# Reading a nanobody's interface with acylphosphatase

The target, acylphosphatase from Methylacidiphilum: MKKRLKTSFYGHVQGVGFRATAWSIAQRYNVGGVVRNLKDGRVELIVEGEEQAIKDFIRELTHSHLKSCITHVEWLWEKPEDKYIHFSIVR

The starting nanobody: EVQLLESGGGLVQPGGSLRLSCAASGFSLSDYFMSWVRQAPGKGPEWVSGIDPLIDRTYYADSVKGRFTISRDNSKNTLYLQMNSLRAEDTAVYYCAKHRRGRTGGLDFDYRGQGTLVTVSS

The two are predicted to dock like this:
Amino acid sequence: MKKRLKTSFYGHVQGVGFRATAWSIAQRYNVGGVVRNLKDGRVELIVEGEEQAIKDFIRELTHSHLKSCITHVEWLWEKPEDKYIHFSIVR
Amino acid sequence: EVQLLESGGGLVQPGGSLRLSCAASGFSLSDYFMSWVRQAPGKGPEWVSGIDPLIDRTYYADSVKGRFTISRDNSKNTLYLQMNSLRAEDTAVYYCAKHRRGRTGGLDFDYRGQGTLVTVSS
């Protein structure tokens, strides 16, 4: 069953390779989505796929070298929109 | 039906320790951000600690950092709060709280239990 997770990452998360790392990890999971820097210093990540694939993707991302950059995360499971075939970095 | 049942409160001397438990039913702890919230007599609620199961992180209010440890046992669907080096100002009713979304420091939970009283007094 497809799911959608919307996340916001807080901390020193911009300018640290966050988006590139997320894209690289996403290639190993059957997920689609987008990752972008927000003007207030957060990184927004929206991911769609099977629930376990999303959980595994997020776990790998947050336990990567980015772990020390992240102070906390806000997240919400949302109704799937099937919007994203691929995982992309967006501006 | 979501239910949260706190236990483990009691009377303890300053510097002592207690471990609170929160038995959860009607949902899996592995799916939701969980918090401990306390309310001292005559005061508003205060967020104490939280655990995010999605990213395996724990969070603490400054007033309890280094003294309290939040943990969970998914096989028992039970949340814990280990409280060490207790002080008189820790006296409160402690509530276990379930949140619909993952965020720290908030009192925006959708369920809480009945609470368990912790009294720190000599």

The site centers on the target's strand from Thr71 to Leu76 and a neighboring helical face bearing Lys55, Arg59 and Thr62. Numbering is sequential along each chain, not by antibody convention. All structures and outcomes here are computed, not measured. Each mutant is built on the incumbent, the best binder so far, and compared with it.

## Arginine 100 to phenylalanine, glycine 102 to lysine

In CDR3, Arg100 grazes the target's Leu76, and Gly102 hydrogen-bonds to target Trp75, backbone to backbone. Does binding survive both mutations?

Prediction: No, it is greatly reduced. No reliable pose emerges. Lysine may crowd the backbone pairing, but either mutation could be responsible.

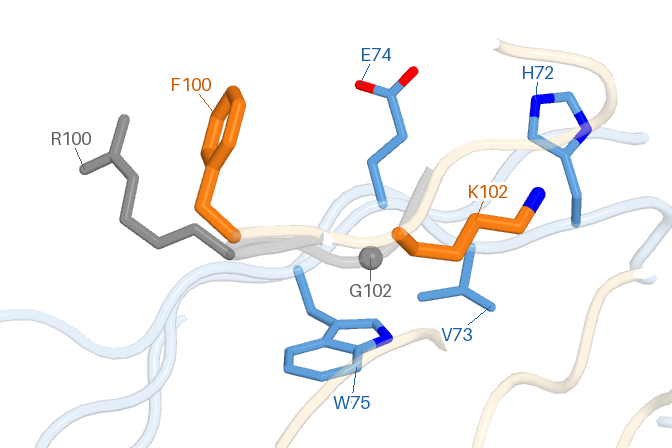
Arginine 100 to phenylalanine and glycine 102 to lysine near target Trp75, with old side chains gray, new ones orange and target residues blue. The close-ups each come from a single predicted structure, whose polar contacts are dashed; some don't hold up in repeat predictions, and the text doesn't count them.

## Aspartate 52 to glycine, threonine 104 to aspartate

CDR2's Asp52 hydrogen-bonds to and rests against target Trp75; CDR3's Thr104 brushes target His72. Are these mutations worth keeping?

Prediction: No, binding declines sharply. The binder's placement is uncertain; losing Asp52's side-chain bond may contribute.

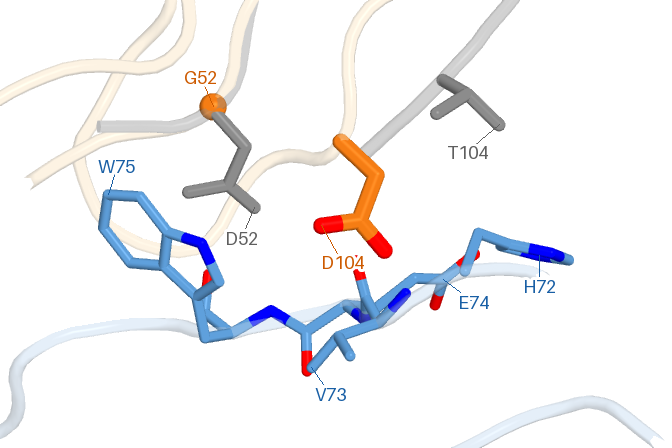
Aspartate 52 to glycine and threonine 104 to aspartate, overlaid on the earlier pose by target His72 and Trp75.

## Leucine 54 to phenylalanine, threonine 104 to serine

CDR2's Leu54 nestles among the target's Leu5, Lys55, Ile58 and Trp75, while Thr104 is peripheral. How does this mutant fare?

Prediction: Likely far worse than the incumbent. It has no dependable pose, perhaps because the ring overfills leucine's niche, though serine's effect is not isolated.

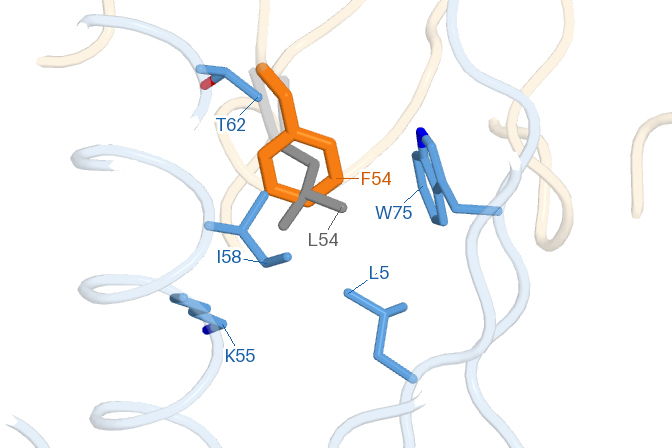
Leucine 54 to phenylalanine among target Leu5, Ile58 and Trp75.

## Phenylalanine 33 to glycine

CDR1's Phe33 only skims target Trp75. Does removing its ring strengthen the hold?

Prediction: No, binding weakens. The pose is uncertain. So faint a contact explains little; the ring may support the binder's own loops.

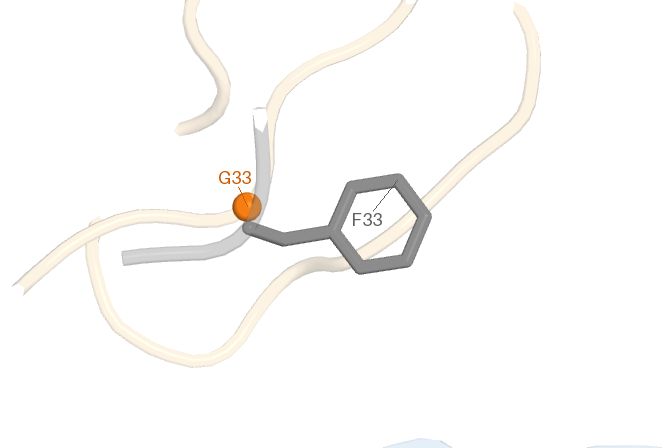
Phenylalanine 33 to glycine, with no target residue near enough to draw.

## Proline 53 to glutamate

CDR2's Pro53 lightly touches target Trp75. Where does the glutamate mutant land?

Prediction: Far below the incumbent. No convincing pose appears. Proline's rigidity probably helps position its neighbors, Asp52 and Leu54.

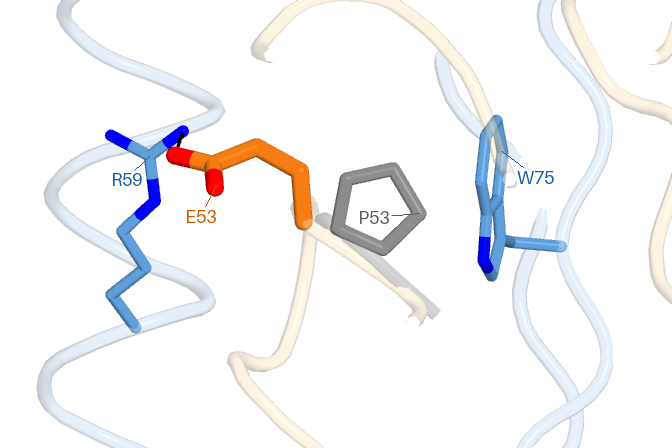
Proline 53 to glutamate near target Arg59 and Trp75.

## Arginine 101 to tryptophan, glycine 102 to asparagine

CDR3's Arg101 lies against target Leu76, beside Gly102's backbone bond. What effect should we expect?

Prediction: Diminished binding. Both contacts persist, Asn102 and Pro53 meet target Trp75, and Arg103 gains a salt bridge to target Glu74. These contacts do not explain the decline.

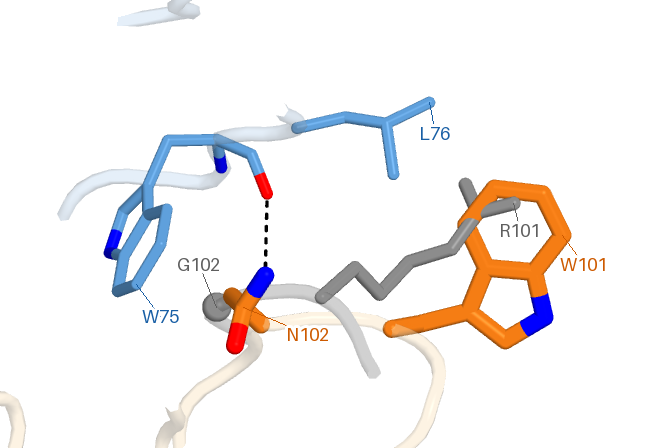
Arginine 101 to tryptophan and glycine 102 to asparagine by target Trp75 and Leu76.

## Threonine 104 to proline, glycine 106 to serine

In CDR3, Thr104 scarcely reaches target His72, and Gly106 makes no consistent contact. Is binding preserved?

Prediction: Preserved and improved, making this the incumbent. Pro104 settles against target His72, Ser106 stays uninvolved, and Arg101 loses its packing with target Leu76. Proline may stiffen the loop while adding contact, though serine could also contribute.

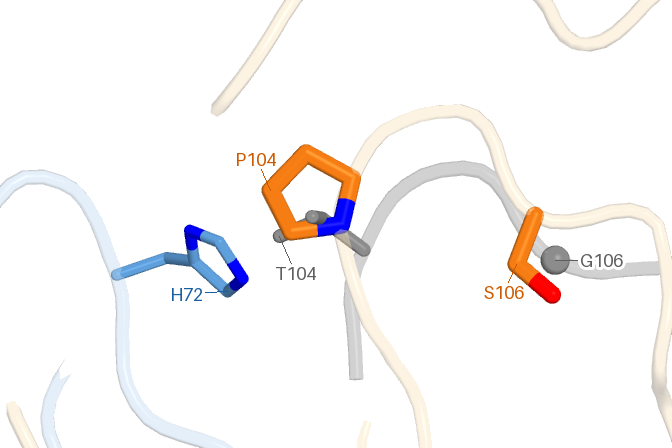
Threonine 104 to proline and glycine 106 to serine, with target His72.

## Aspartate 52 to tyrosine, arginine 103 to tyrosine

Asp52 bonds to target Trp75, and CDR3's Arg103 now forms a salt bridge with target Glu74. Are two tyrosines worth adopting?

Prediction: No, binding falls steeply. Tyr52 still touches target Trp75 but bonds instead to the target's Val73 backbone. Tyr103 meets target Glu74 without a salt bridge, and Leu54 leaves target Leu5 and Ile58. Added bulk and lost charge pairing may both matter.

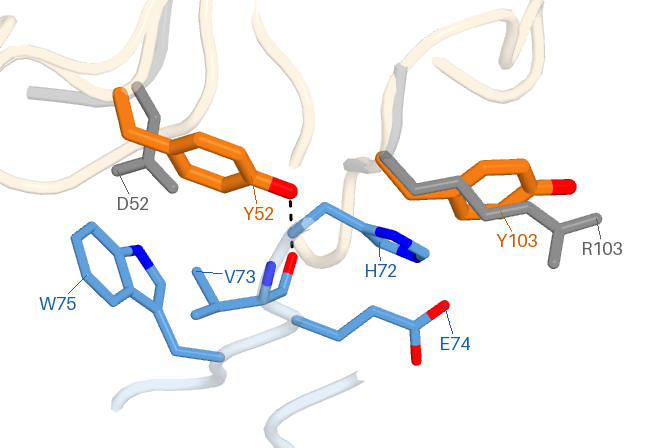
Aspartate 52 and arginine 103 to tyrosine along target His72 to Trp75.

## Leucine 54 to tyrosine, aspartate 56 to asparagine

Leu54 contacts target Leu5, Ile58 and Trp75; CDR2's Asp56 pairs with target Arg59. How does this mutant compare?

Prediction: Likely much worse. No trustworthy pose is found. Tyrosine may be too large, and neutral asparagine cannot form a salt bridge.

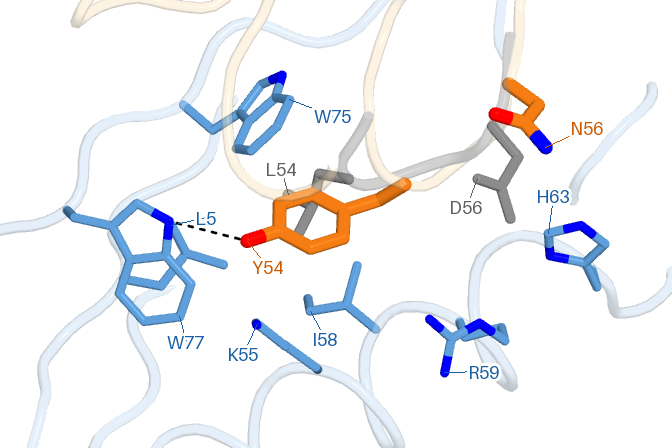
Leucine 54 to tyrosine and aspartate 56 to asparagine near target Leu5, Arg59 and Trp75.

## Aspartate 52 to valine

This time Asp52, the hydrogen-bond partner of target Trp75, changes alone. Does valine tighten the grip?

Prediction: No, binding gets much weaker. The pose is unresolved. Valine is similar in size but nonpolar, suggesting that aspartate's polar group matters.

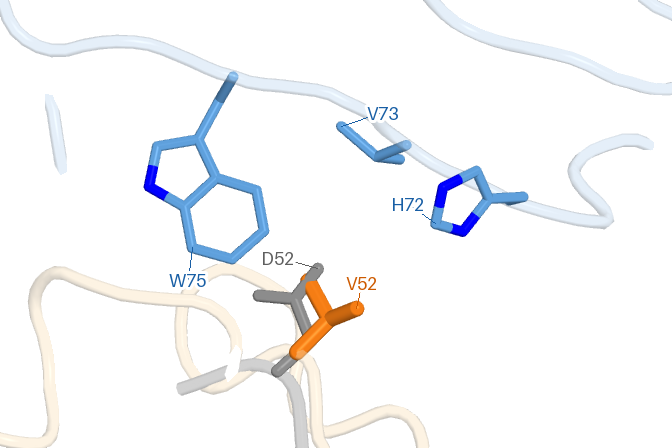
Aspartate 52 to valine beside target Val73 and Trp75.

## Isoleucine 55 to valine

CDR2's Ile55 sits against target Thr62 and Val73, between helix and strand. Where does valine land?

Prediction: Above the incumbent, which it replaces. Val55 keeps both contacts. Arg101 takes over from Arg100 against target Leu76, and binder Asp31 is no longer near the like-charged target Glu51. A shorter side chain may let the binder seat more comfortably.

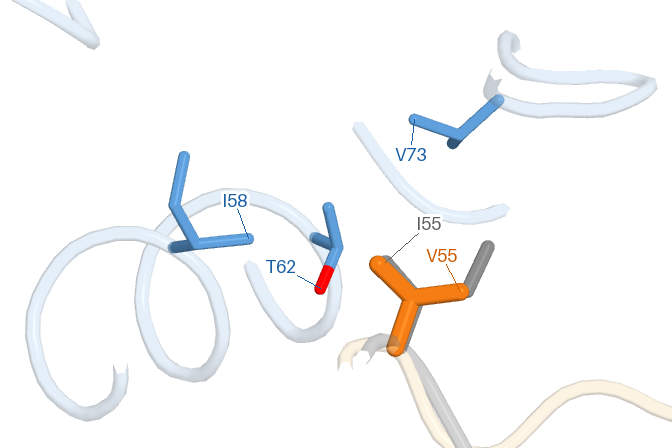
Isoleucine 55 to valine among target Ile58, Thr62 and Val73.

## Arginine 101 to valine

Arg101 leans on target Leu76. What should we expect from shortening it?

Prediction: Reduced binding. Val101 merely grazes target Trp75 and Leu76, so arginine's reach probably helps. Binder Asp31 also nears target Glu51 again, and new hydrogen bonds to target Thr71 and Trp77 do not compensate.

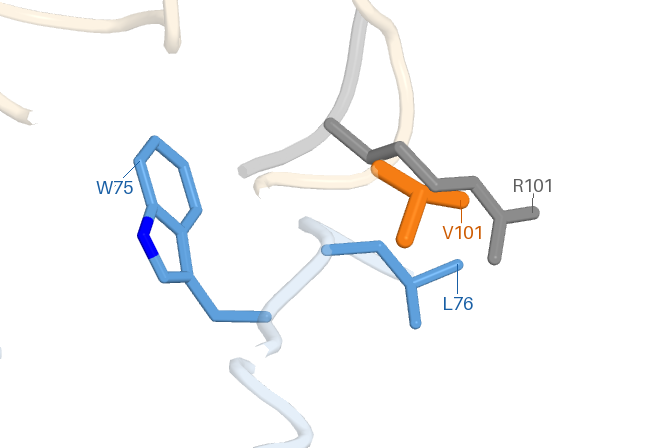
Arginine 101 to valine by target Trp75 and Leu76.

## Tyrosine 59 to tryptophan, glycine 102 to asparagine

CDR2's Tyr59 rests on target His72, and Gly102 pairs with the target's Trp75 backbone. Is binding maintained?

Prediction: No, it drops greatly. Asn102 keeps that pairing and adds bonds to the target's Val73 and Trp75 backbone. However, Trp59 makes no lasting contact, and CDR2 loses packing with target Ile58, Thr62 and His63. Those losses probably outweigh the gains.

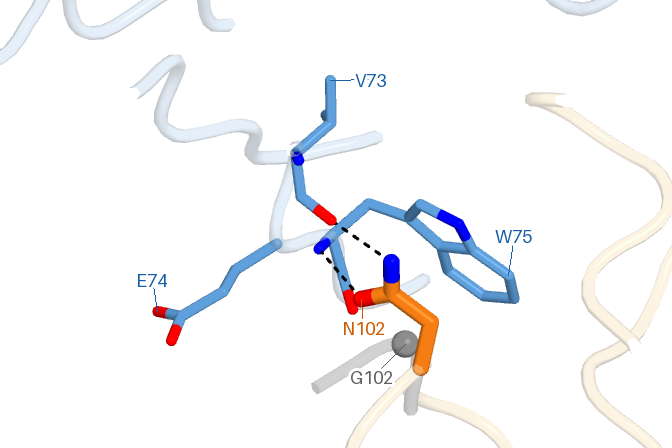
Glycine 102 to asparagine along target Val73, Glu74 and Trp75.

## Aspartate 52 to isoleucine

Asp52 offers target Trp75 both packing and a hydrogen bond. Is isoleucine a worthwhile trade?

Prediction: No, binding declines severely. No credible pose results. Every replacement tried here gives up that bond, a plausible common cause.

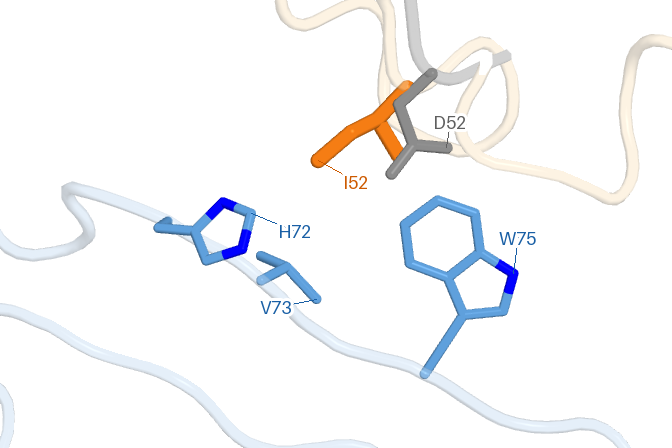
Aspartate 52 to isoleucine near target Val73 and Trp75.

## Valine 55 to isoleucine, aspartate 56 to threonine

Val55 touches target Thr62 and Val73; Asp56 pairs with target Arg59 and contacts target His63. How does this combination fare?

Prediction: Likely worse than the incumbent. Ile55 keeps valine's partners, while Thr56 offers only a hydrogen bond to target Arg59. The lost salt bridge may hurt, but isoleucine already ranks below valine here.

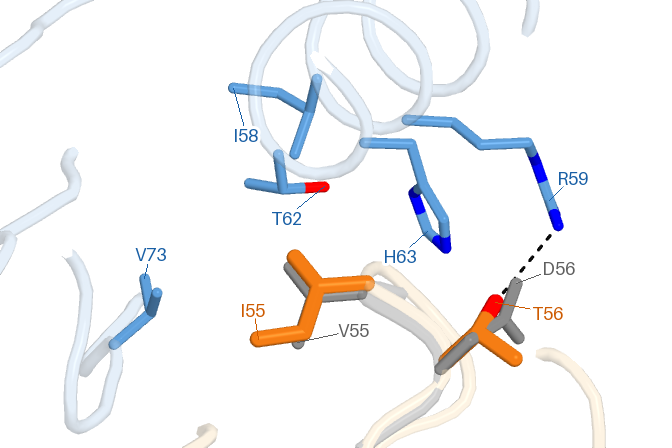
Valine 55 to isoleucine and aspartate 56 to threonine by target Arg59, Thr62 and His63.

## Valine 55 to threonine, arginine 100 to serine

Val55 adjoins target Thr62 and Val73, while Arg100 skims target Trp75 and Leu76. Do these mutations strengthen the hold?

Prediction: Yes, binding strengthens, and both are kept. Thr55 retains valine's contacts, and Ser100 brushes target Trp75. Binder Arg57 gains a bond to the target's Thr71 backbone, while Leu54 loses target Ile58. Threonine's valine-like shape and added hydroxyl may suit this partly polar spot, but neither mutation is tested alone.

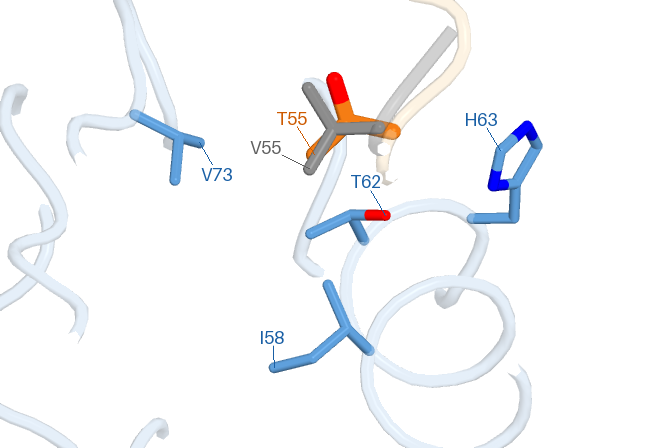
Valine 55 to threonine near target Thr62 and Val73.

## What this target asks of a binder

That last mutant is the best overall, predicted to bind far better than the start. It carries Thr55, Ser100, Pro104 and Ser106.

Its sequence: EVQLLESGGGLVQPGGSLRLSCAASGFSLSDYFMSWVRQAPGKGPEWVSGIDPLTDRTYYADSVKGRFTISRDNSKNTLYLQMNSLRAEDTAVYYCAKHSRGRPGSLDFDYRGQGTLVTVSS

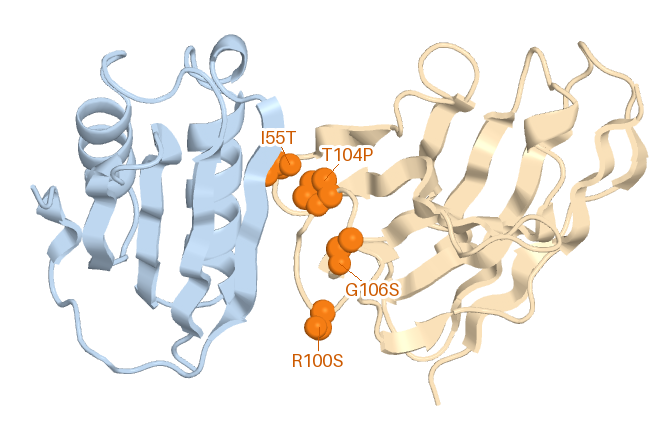
The final complex, target pale blue and binder pale orange, with side chains that differ from the start as orange spheres.

In CDR2, the predictions favor aspartate at 52 to bond with target Trp75, proline at 53, leucine at 54, and a compact branched side chain at 55. The favored design also keeps acidic Asp56 opposite target Arg59, Arg57 bonding to the target's backbone, and Tyr59 against target His72.

In CDR3, they favor long Arg101 over valine beside target Leu76, Gly102 pairing with the target's strand, Arg103 by target Glu74, and Pro104 against target His72, accompanied by Ser106.

They disfavor stripping the ring from binder Phe33, replacing Asp52 or Pro53, and, on the evidence of paired mutations only, putting aromatics at 54 or larger residues at 102. Extra contacts alone do not ensure better predicted binding.